# Designing a nanobody against toxin RelE1

The target is RelE1, a toxin from Pseudomonadota. Its binding site combines a helical face, bearing both acidic and hydrophobic side chains, with a strand near the N-terminus.

Target sequence: MHRVLFTERARADLDRLHAFLDAKSPRAAKRAVQRIIEGIDLLALFPRSGVIVKGDLRNAFIRFGHSRYVVRYKIDADTVLITRIWHGKEARK

Starting nanobody (VHH): QVQLQESGGGLVQAGGSLRLSCTVSGRTENAILSGWFRQAAGKGREFVAAMNIGRGSTYHTDSVKGRFTISKDSAKNTMYLQMNSLKPEDTAVYYCAHRFLIRSGGIMLFDWNWGQGTQVTVSS

Predicted complex (target, then binder):
């Protein structure tokens, strides 16, 4: 069973995404963060389900309405390390 | 915090059924996933089935799909694992667990709270 750990940057990413939506709709912000957290928790059960980007680095895609969030992570022994989270329209890297 | 107590284990012949129960007490609002794991002698603990607390979606490991069903009764604060068509390889200690999010001091991680386990033995 894999642990899930967030880097400081990933935590800040999540806070930024929440704050952006919260300014428009607090209800949508809450639901989006919940959906992201649920998708990340599934990575602990199915850690190899993401698309390989480079080496052990992977992307998982989480839909929320017409939006898509990207979770970048890697697997290090029994840990799923979440490194970045961003909105799909931000995703050029 | 969250306390979990399993019951319903026992000895059963192959092809038989058991229903495991897990009574949940304490605060559950930080919980993300409730589930069942098992540990056979000499092996590591493995995932069996889980339910996402927010969405209600269920997940099963491949070896139990179609045979085991996870469910809950929120009025009784109880989660169940219905195990049908049992096989000797299902013999293990079964644990219920809650996975919850911790946000403390700039640290963010998912953690587990475990029950004490209940033995399931399937004889041929």

Numbering is sequential along each chain, with no antibody scheme. At the start, the binder's CDR1 and CDR2 meet the target helix around E38, D41 and L42, while CDR3 pairs with the backbone of target V4 and F6.

All structures and binding changes here are computed, and none is confirmed by measurement. Each step modifies the incumbent, the best design so far, and is compared with it.

## Step 1: L33I and G106R

Q: In the model, do L33I and G106R tighten or loosen the complex?

A: They loosen it, so the incumbent stays. Binder L33 rests against target D41 and L45, and the backbone of binder G106 hydrogen-bonds to target R11. The variant has no reliable pose. Branching at 33 or charge repulsion at 106 might hurt, but neither is isolated.

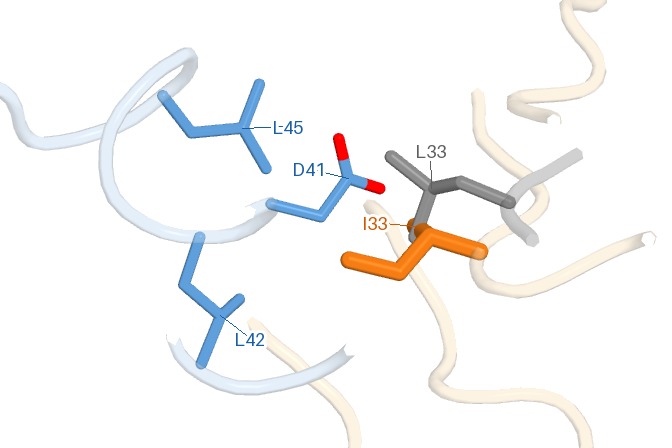
L33I is shown with the old side chain gray, the new one orange, and target D41, L42 and L45 blue. Dashes in these pictures mark polar contacts in a single prediction; a bond that most other predictions lack is treated as absent in the text.

## Step 2: Y59L and W112G

Q: Is the Y59L, W112G variant predicted to be the better binder?

A: No, it is predicted worse and is dropped. Binder Y59 lies against target L42, and binder W112 against target M1. Removing both aromatic side chains plausibly costs packing, although the variant's placement is uncertain.

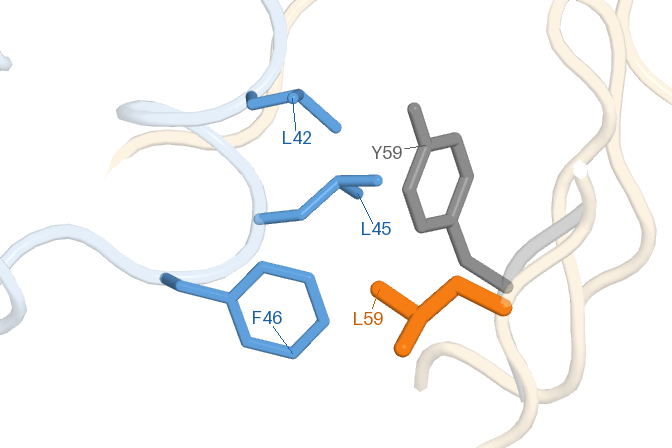
Y59L is laid onto the earlier pose beside target L42, L45 and F46.

## Step 3: G54K and W112K

Q: How would G54K and W112K change the interaction?

A: They are predicted to weaken it, and neither is kept. Binder G54 only grazes target E38, while binder W112 covers target M1. No dependable pose emerges. Losing tryptophan is a suspect in both this step and the previous one, though each includes another substitution.

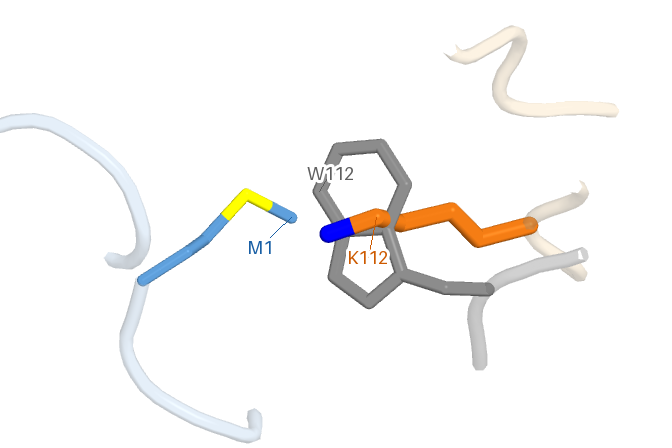
W112K is shown with target M1.

## Step 4: I32T

Q: Could I32T weaken the interaction?

A: Unlikely; it is predicted to strengthen it, and the variant becomes the incumbent. In CDR1, isoleucine packs against target I37 and D41, whereas threonine hydrogen-bonds to D41. A hydroxyl probably suits that carboxylate better than a hydrocarbon does. Binder F47 also gains target F46, while binder R103 comes near the similarly charged target R11.

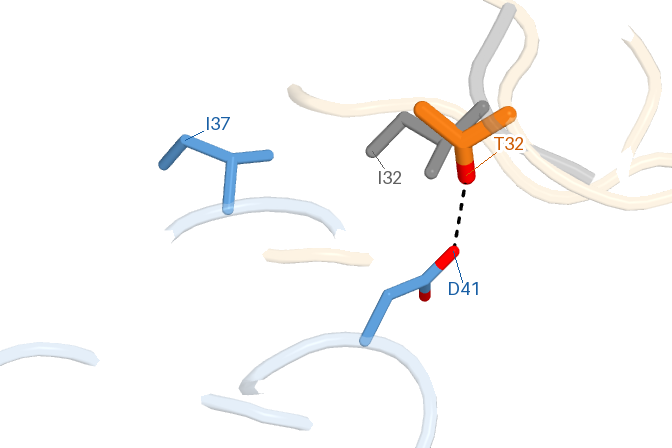
I32T is shown with target I37 and D41.

## Step 5: T32D and R103E

Q: Do T32D and R103E leave the target bound more firmly?

A: No, far less firmly in the model, so both are discarded. Binder T32 hydrogen-bonds to target D41, and binder R103 forms a salt bridge with target D15. The variant cannot be placed confidently, but each substitution would put an acid opposite an acid, making repulsion a likely cause.

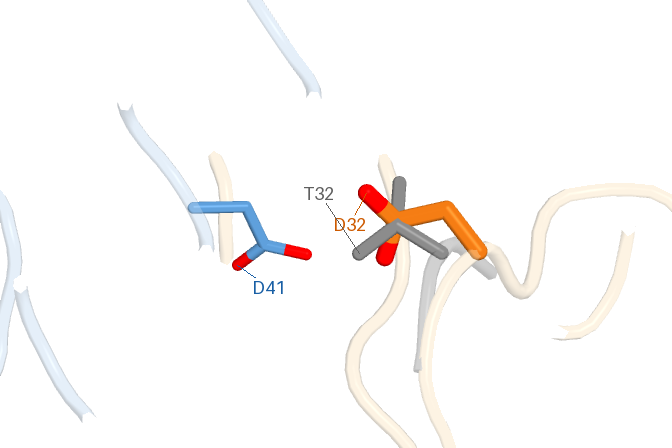
T32D is laid onto the earlier pose beside target D41.

## Step 6: L33I and F110W

Q: In the model, do L33I and F110W tighten or loosen the complex?

A: They loosen it greatly, and the incumbent stands. Binder L33 contacts target D41 and L45. Binder F110 pairs with the backbone of target V4 and nestles against target I37, I40 and D41. Tryptophan may crowd this space, but no trustworthy pose confirms that, and L33I may contribute.

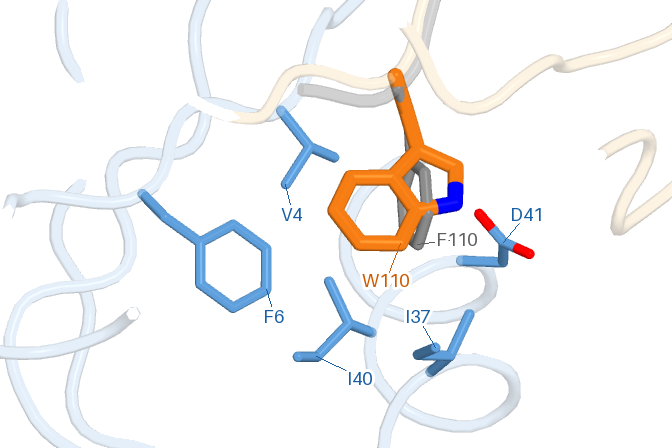
F110W is shown with target V4, F6, I37, I40 and D41.

## Step 7: G106F

Q: Is the G106F variant predicted to be the better binder?

A: No, it is predicted comparable, so glycine stays. In the incumbent, this CDR3 residue only brushes target R11. Phenylalanine skims target E8 and R11, apparently burying too little of its ring to help.

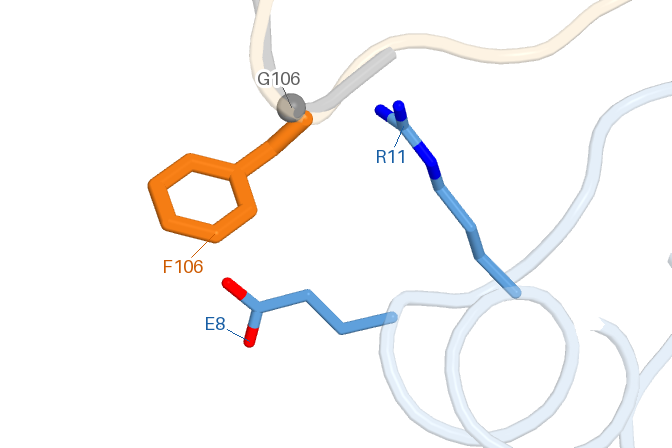
G106F is shown with target E8 and R11.

## Step 8: N52L and G54I

Q: How would N52L and G54I change the interaction?

A: They are predicted to strengthen it, and both carry forward. In CDR2, N52 hardly reaches target E38, whereas leucine packs against target E38 and L42. Binder G54 has no stable partner, whereas isoleucine meets target Q34. Fuller coverage of the helix probably helps, though the credit cannot be divided.

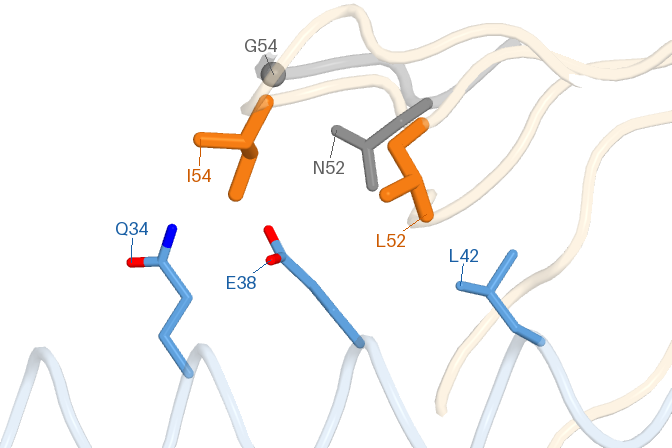
N52L and G54I are shown with target Q34, E38 and L42.

## Step 9: L52F

Q: Could L52F weaken the interaction?

A: Unlikely; predicted binding stays similar, and leucine remains. Phenylalanine keeps target E38 and L42 and adds D41, but binder Y59 loses target F46. The gain and loss may cancel.

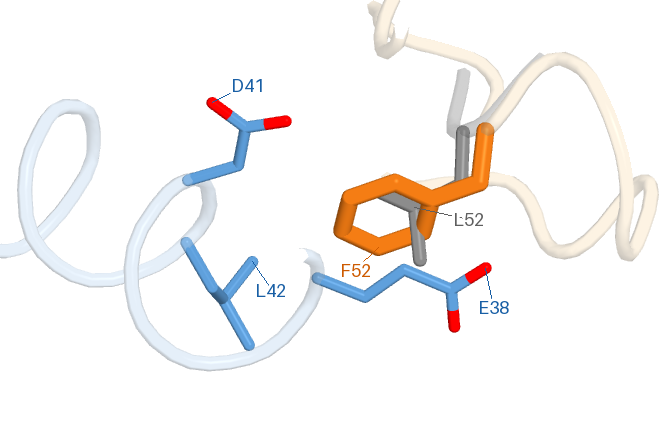
L52F is shown with target E38, D41 and L42.

## Step 10: M108L

Q: Does M108L leave the target bound more firmly?

A: No, about as firmly in the model, so methionine stays. Leucine preserves CDR3's backbone hydrogen bond with target F6 and its packing against target F6 and R11. It loses target L14, a contact that seems dispensable.

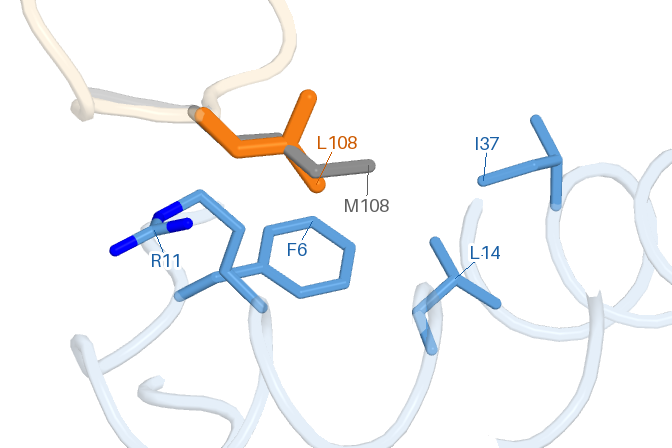
M108L is shown with target F6, R11, L14 and I37.

## Step 11: F110K

Q: In the model, does F110K tighten or loosen the complex?

A: It tightens it, giving a new incumbent. Phenylalanine has a backbone bond to target V4 and packs against target V4, F6, I37, I40 and D41, yet lysine holds no consistent contact. Binder G106 and M108 also lose their backbone bonds.

In exchange, binder R99 reaches target A44, binder I107 reaches target L14, and binder R55 trades packing for a backbone hydrogen bond with target E38. Attraction to the acidic helix is possible, but the contacts do not explain the gain.

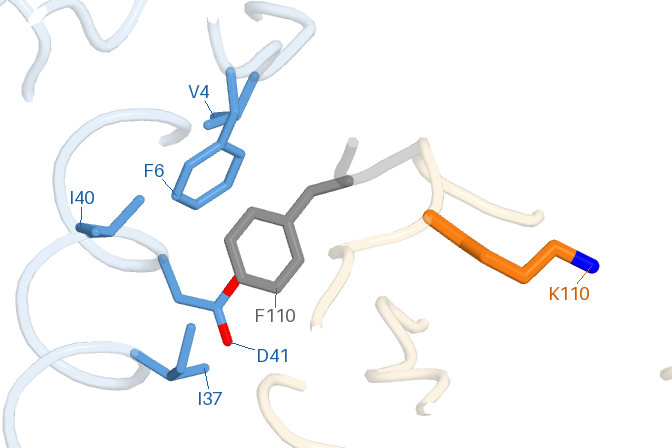
F110K is shown with target V4, F6, I37, I40 and D41.

## Step 12: T32Y and L52W

Q: Is the T32Y, L52W variant predicted to be the better binder?

A: No, it is predicted far worse and is set aside. Binder T32 bonds to target D41, and binder L52 fits against target E38 and L42. Two bulky replacements may overfill this stretch of the interface, although the model finds no convincing arrangement to inspect.

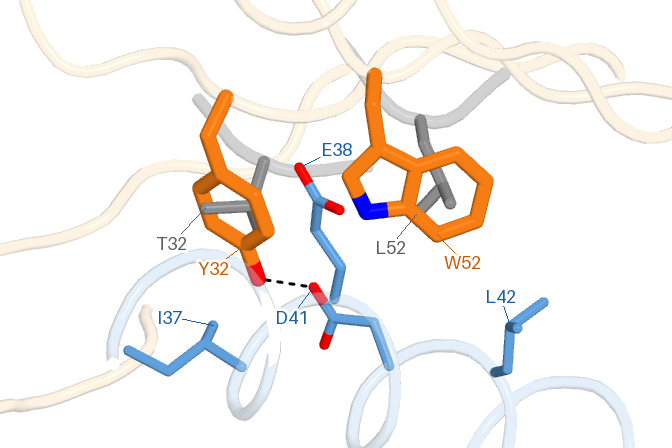
T32Y and L52W are shown with target I37, E38, D41 and L42.

## Step 13: S34M and R99N

Q: How would S34M and R99N change the interaction?

A: They are predicted to strengthen it, and both are kept. Binder position 34 has no lasting target contact before or after. Binder R99 gives up a salt bridge with target D41 and packing against target V4 and A44, leaving asparagine just grazing D41 and A44.

Elsewhere, binder R103 gains a salt bridge with target D15 while nearing target R11. Binder R55 returns to packing against target E38, and binder I107 loses target L14 and I37. These mixed changes leave the cause unclear.

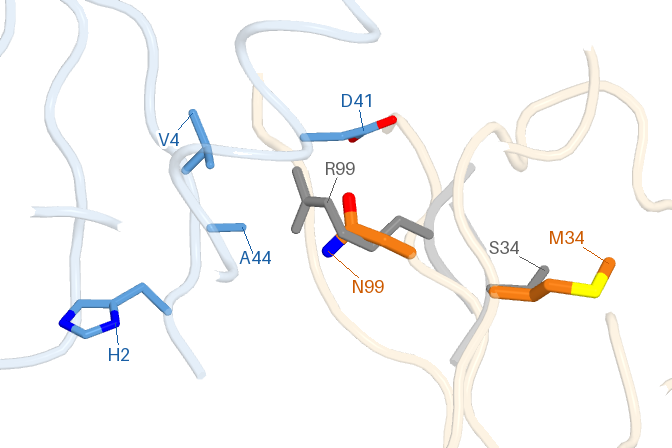
R99N and S34M are shown with target H2, V4, D41 and A44.

## Step 14: I54K and L109R

Q: Could I54K and L109R weaken the interaction?

A: Unlikely; modelled binding stays similar, and the incumbent remains. Binder position 54 still meets target Q34, and position 109 still meets target L5, perhaps because both new side chains have long hydrocarbon stems. The arginine approaches positive target R3, and binder D111 stops packing there, without an evident net cost.

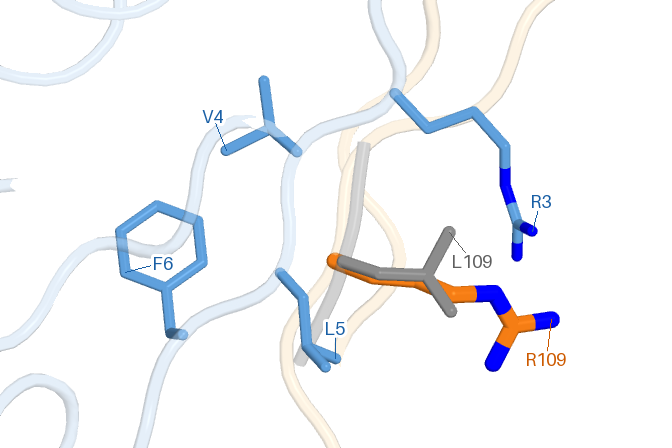
L109R is shown with target R3, V4, L5 and F6.

## Step 15: N99L

Q: Does N99L leave the target bound more firmly?

A: Yes, more firmly in the model, and it joins the incumbent. Where asparagine scarcely reaches target D41 and A44, leucine packs against both. Binder W112 also gains target A44. Closer nonpolar packing appears to outweigh the lost salt bridge between binder R103 and target D15.

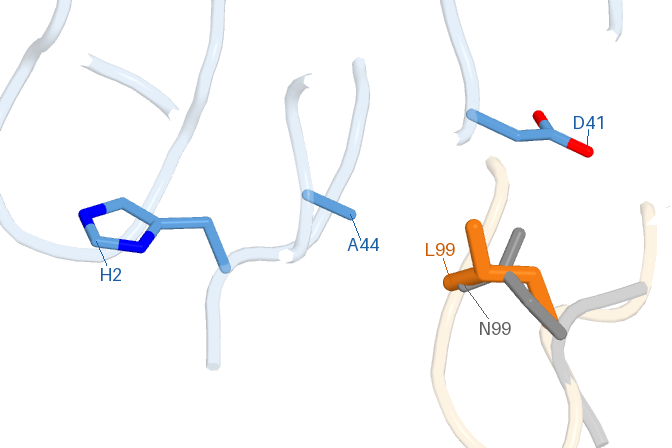
N99L is shown with target H2, D41 and A44.

## Step 16: I54R and L109R

Q: In the model, do I54R and L109R tighten or loosen the complex?

A: Neither; predicted binding is about unchanged, so they are not kept. Binder R54 retains packing with target Q34 and adds a hydrogen bond, but sits near positive target R31. Binder R109 keeps target L5 and loses R3. Gains by binder R103 and K110 may offset packing lost by binder L99, D111 and W112.

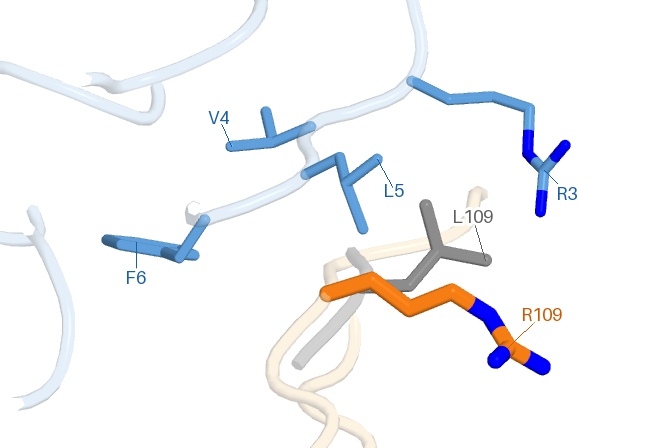
L109R is shown beside target R3, V4, L5 and F6.

## Step 17: L52N and M108R

Q: Is the L52N, M108R variant predicted to be the better binder?

A: No, it is predicted worse, and the incumbent holds. Asparagine exchanges packing against target E38 and L42 for a hydrogen bond to E38. Arginine retains methionine's contacts with target F6 and R11. Binder R55 gains a salt bridge with target E38, but packing against target Q34 and R35 disappears. Reduced CDR2 packing is a plausible cause, though M108R may share responsibility.

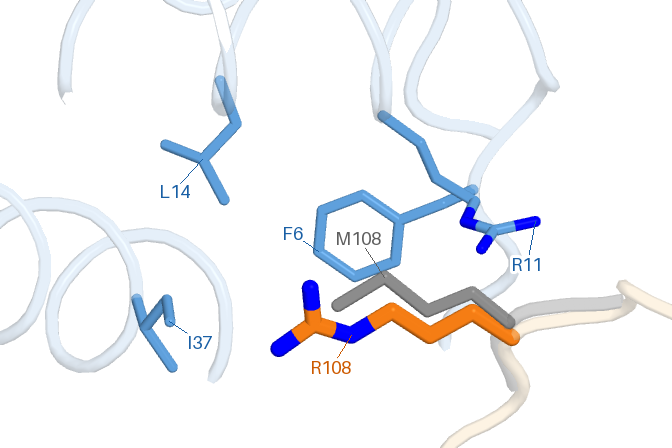
M108R is shown with target F6, R11, L14 and I37.

## Step 18: G106S

Q: How would G106S change the interaction?

A: It is predicted to weaken it greatly, so glycine stays. The backbone of binder G106 hydrogen-bonds to target R11 in the incumbent, while the variant has no reliable pose. The loop might now depend on glycine's flexibility, but phenylalanine is tolerated in the design at step 7, so the cause remains uncertain.

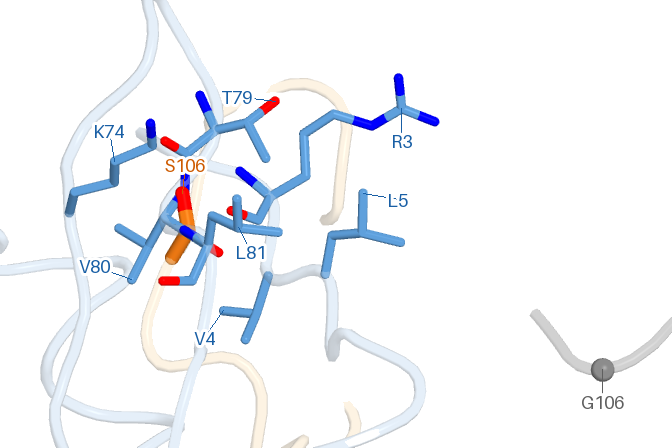
G106S is laid onto the earlier pose, with target R3, V4, L5, K74, T79, V80 and L81 drawn.

## The final design

The best design is the one from step 15: QVQLQESGGGLVQAGGSLRLSCTVSGRTENATLMGWFRQAAGKGREFVAAMLIIRGSTYHTDSVKGRFTISKDSAKNTMYLQMNSLKPEDTAVYYCAHLFLIRSGGIMLKDWNWGQGTQVTVSS

It carries I32T, S34M, N52L, G54I, R99L and F110K. It is predicted to bind far better than the start, with a confidently modelled interface. Here, binder K110 has both a backbone bond with target V4 and a salt bridge with target D41, neither of which is seen when lysine first appears.

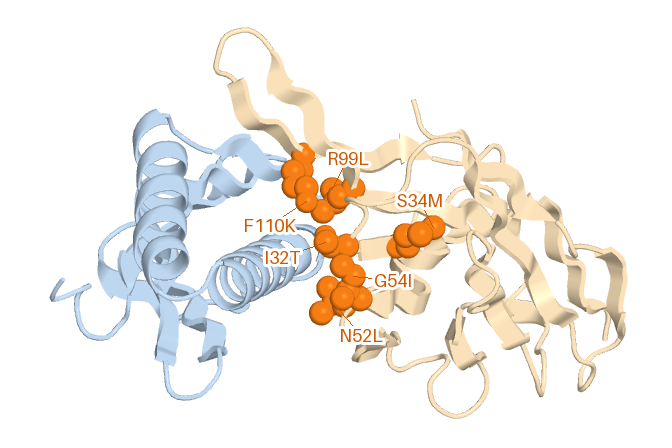
The final complex shows the target in pale blue, the binder in pale orange, and side chains that differ from the start as orange spheres.

## What RelE1 wants from a binder

Along the helix, the predictions favor a small hydrogen-bond donor at binder position 32 and lysine at 110, both facing target D41. Around them they favor hydrophobic packing: binder L99 against target D41 and A44, and the binder pair L52 and I54 across target Q34, E38 and L42. Binder L33, F47 and Y59 cover the patch formed by target L42, L45 and F46.

Along the strand, the favored design pairs the backbone of binder positions 108 and 110 with target F6 and V4, while binder W112 covers target M1. Binder positions 54 and 109 tolerate long, positive side chains, 108 accepts leucine, and 52 accepts phenylalanine, all without predicted gain.

The predictions disfavor serine at binder position 106. On the evidence of paired substitutions only, they also discourage acids at 32 and 103, bulky aromatics at 32 and 52 together, and variants that carry L33I or replace W112.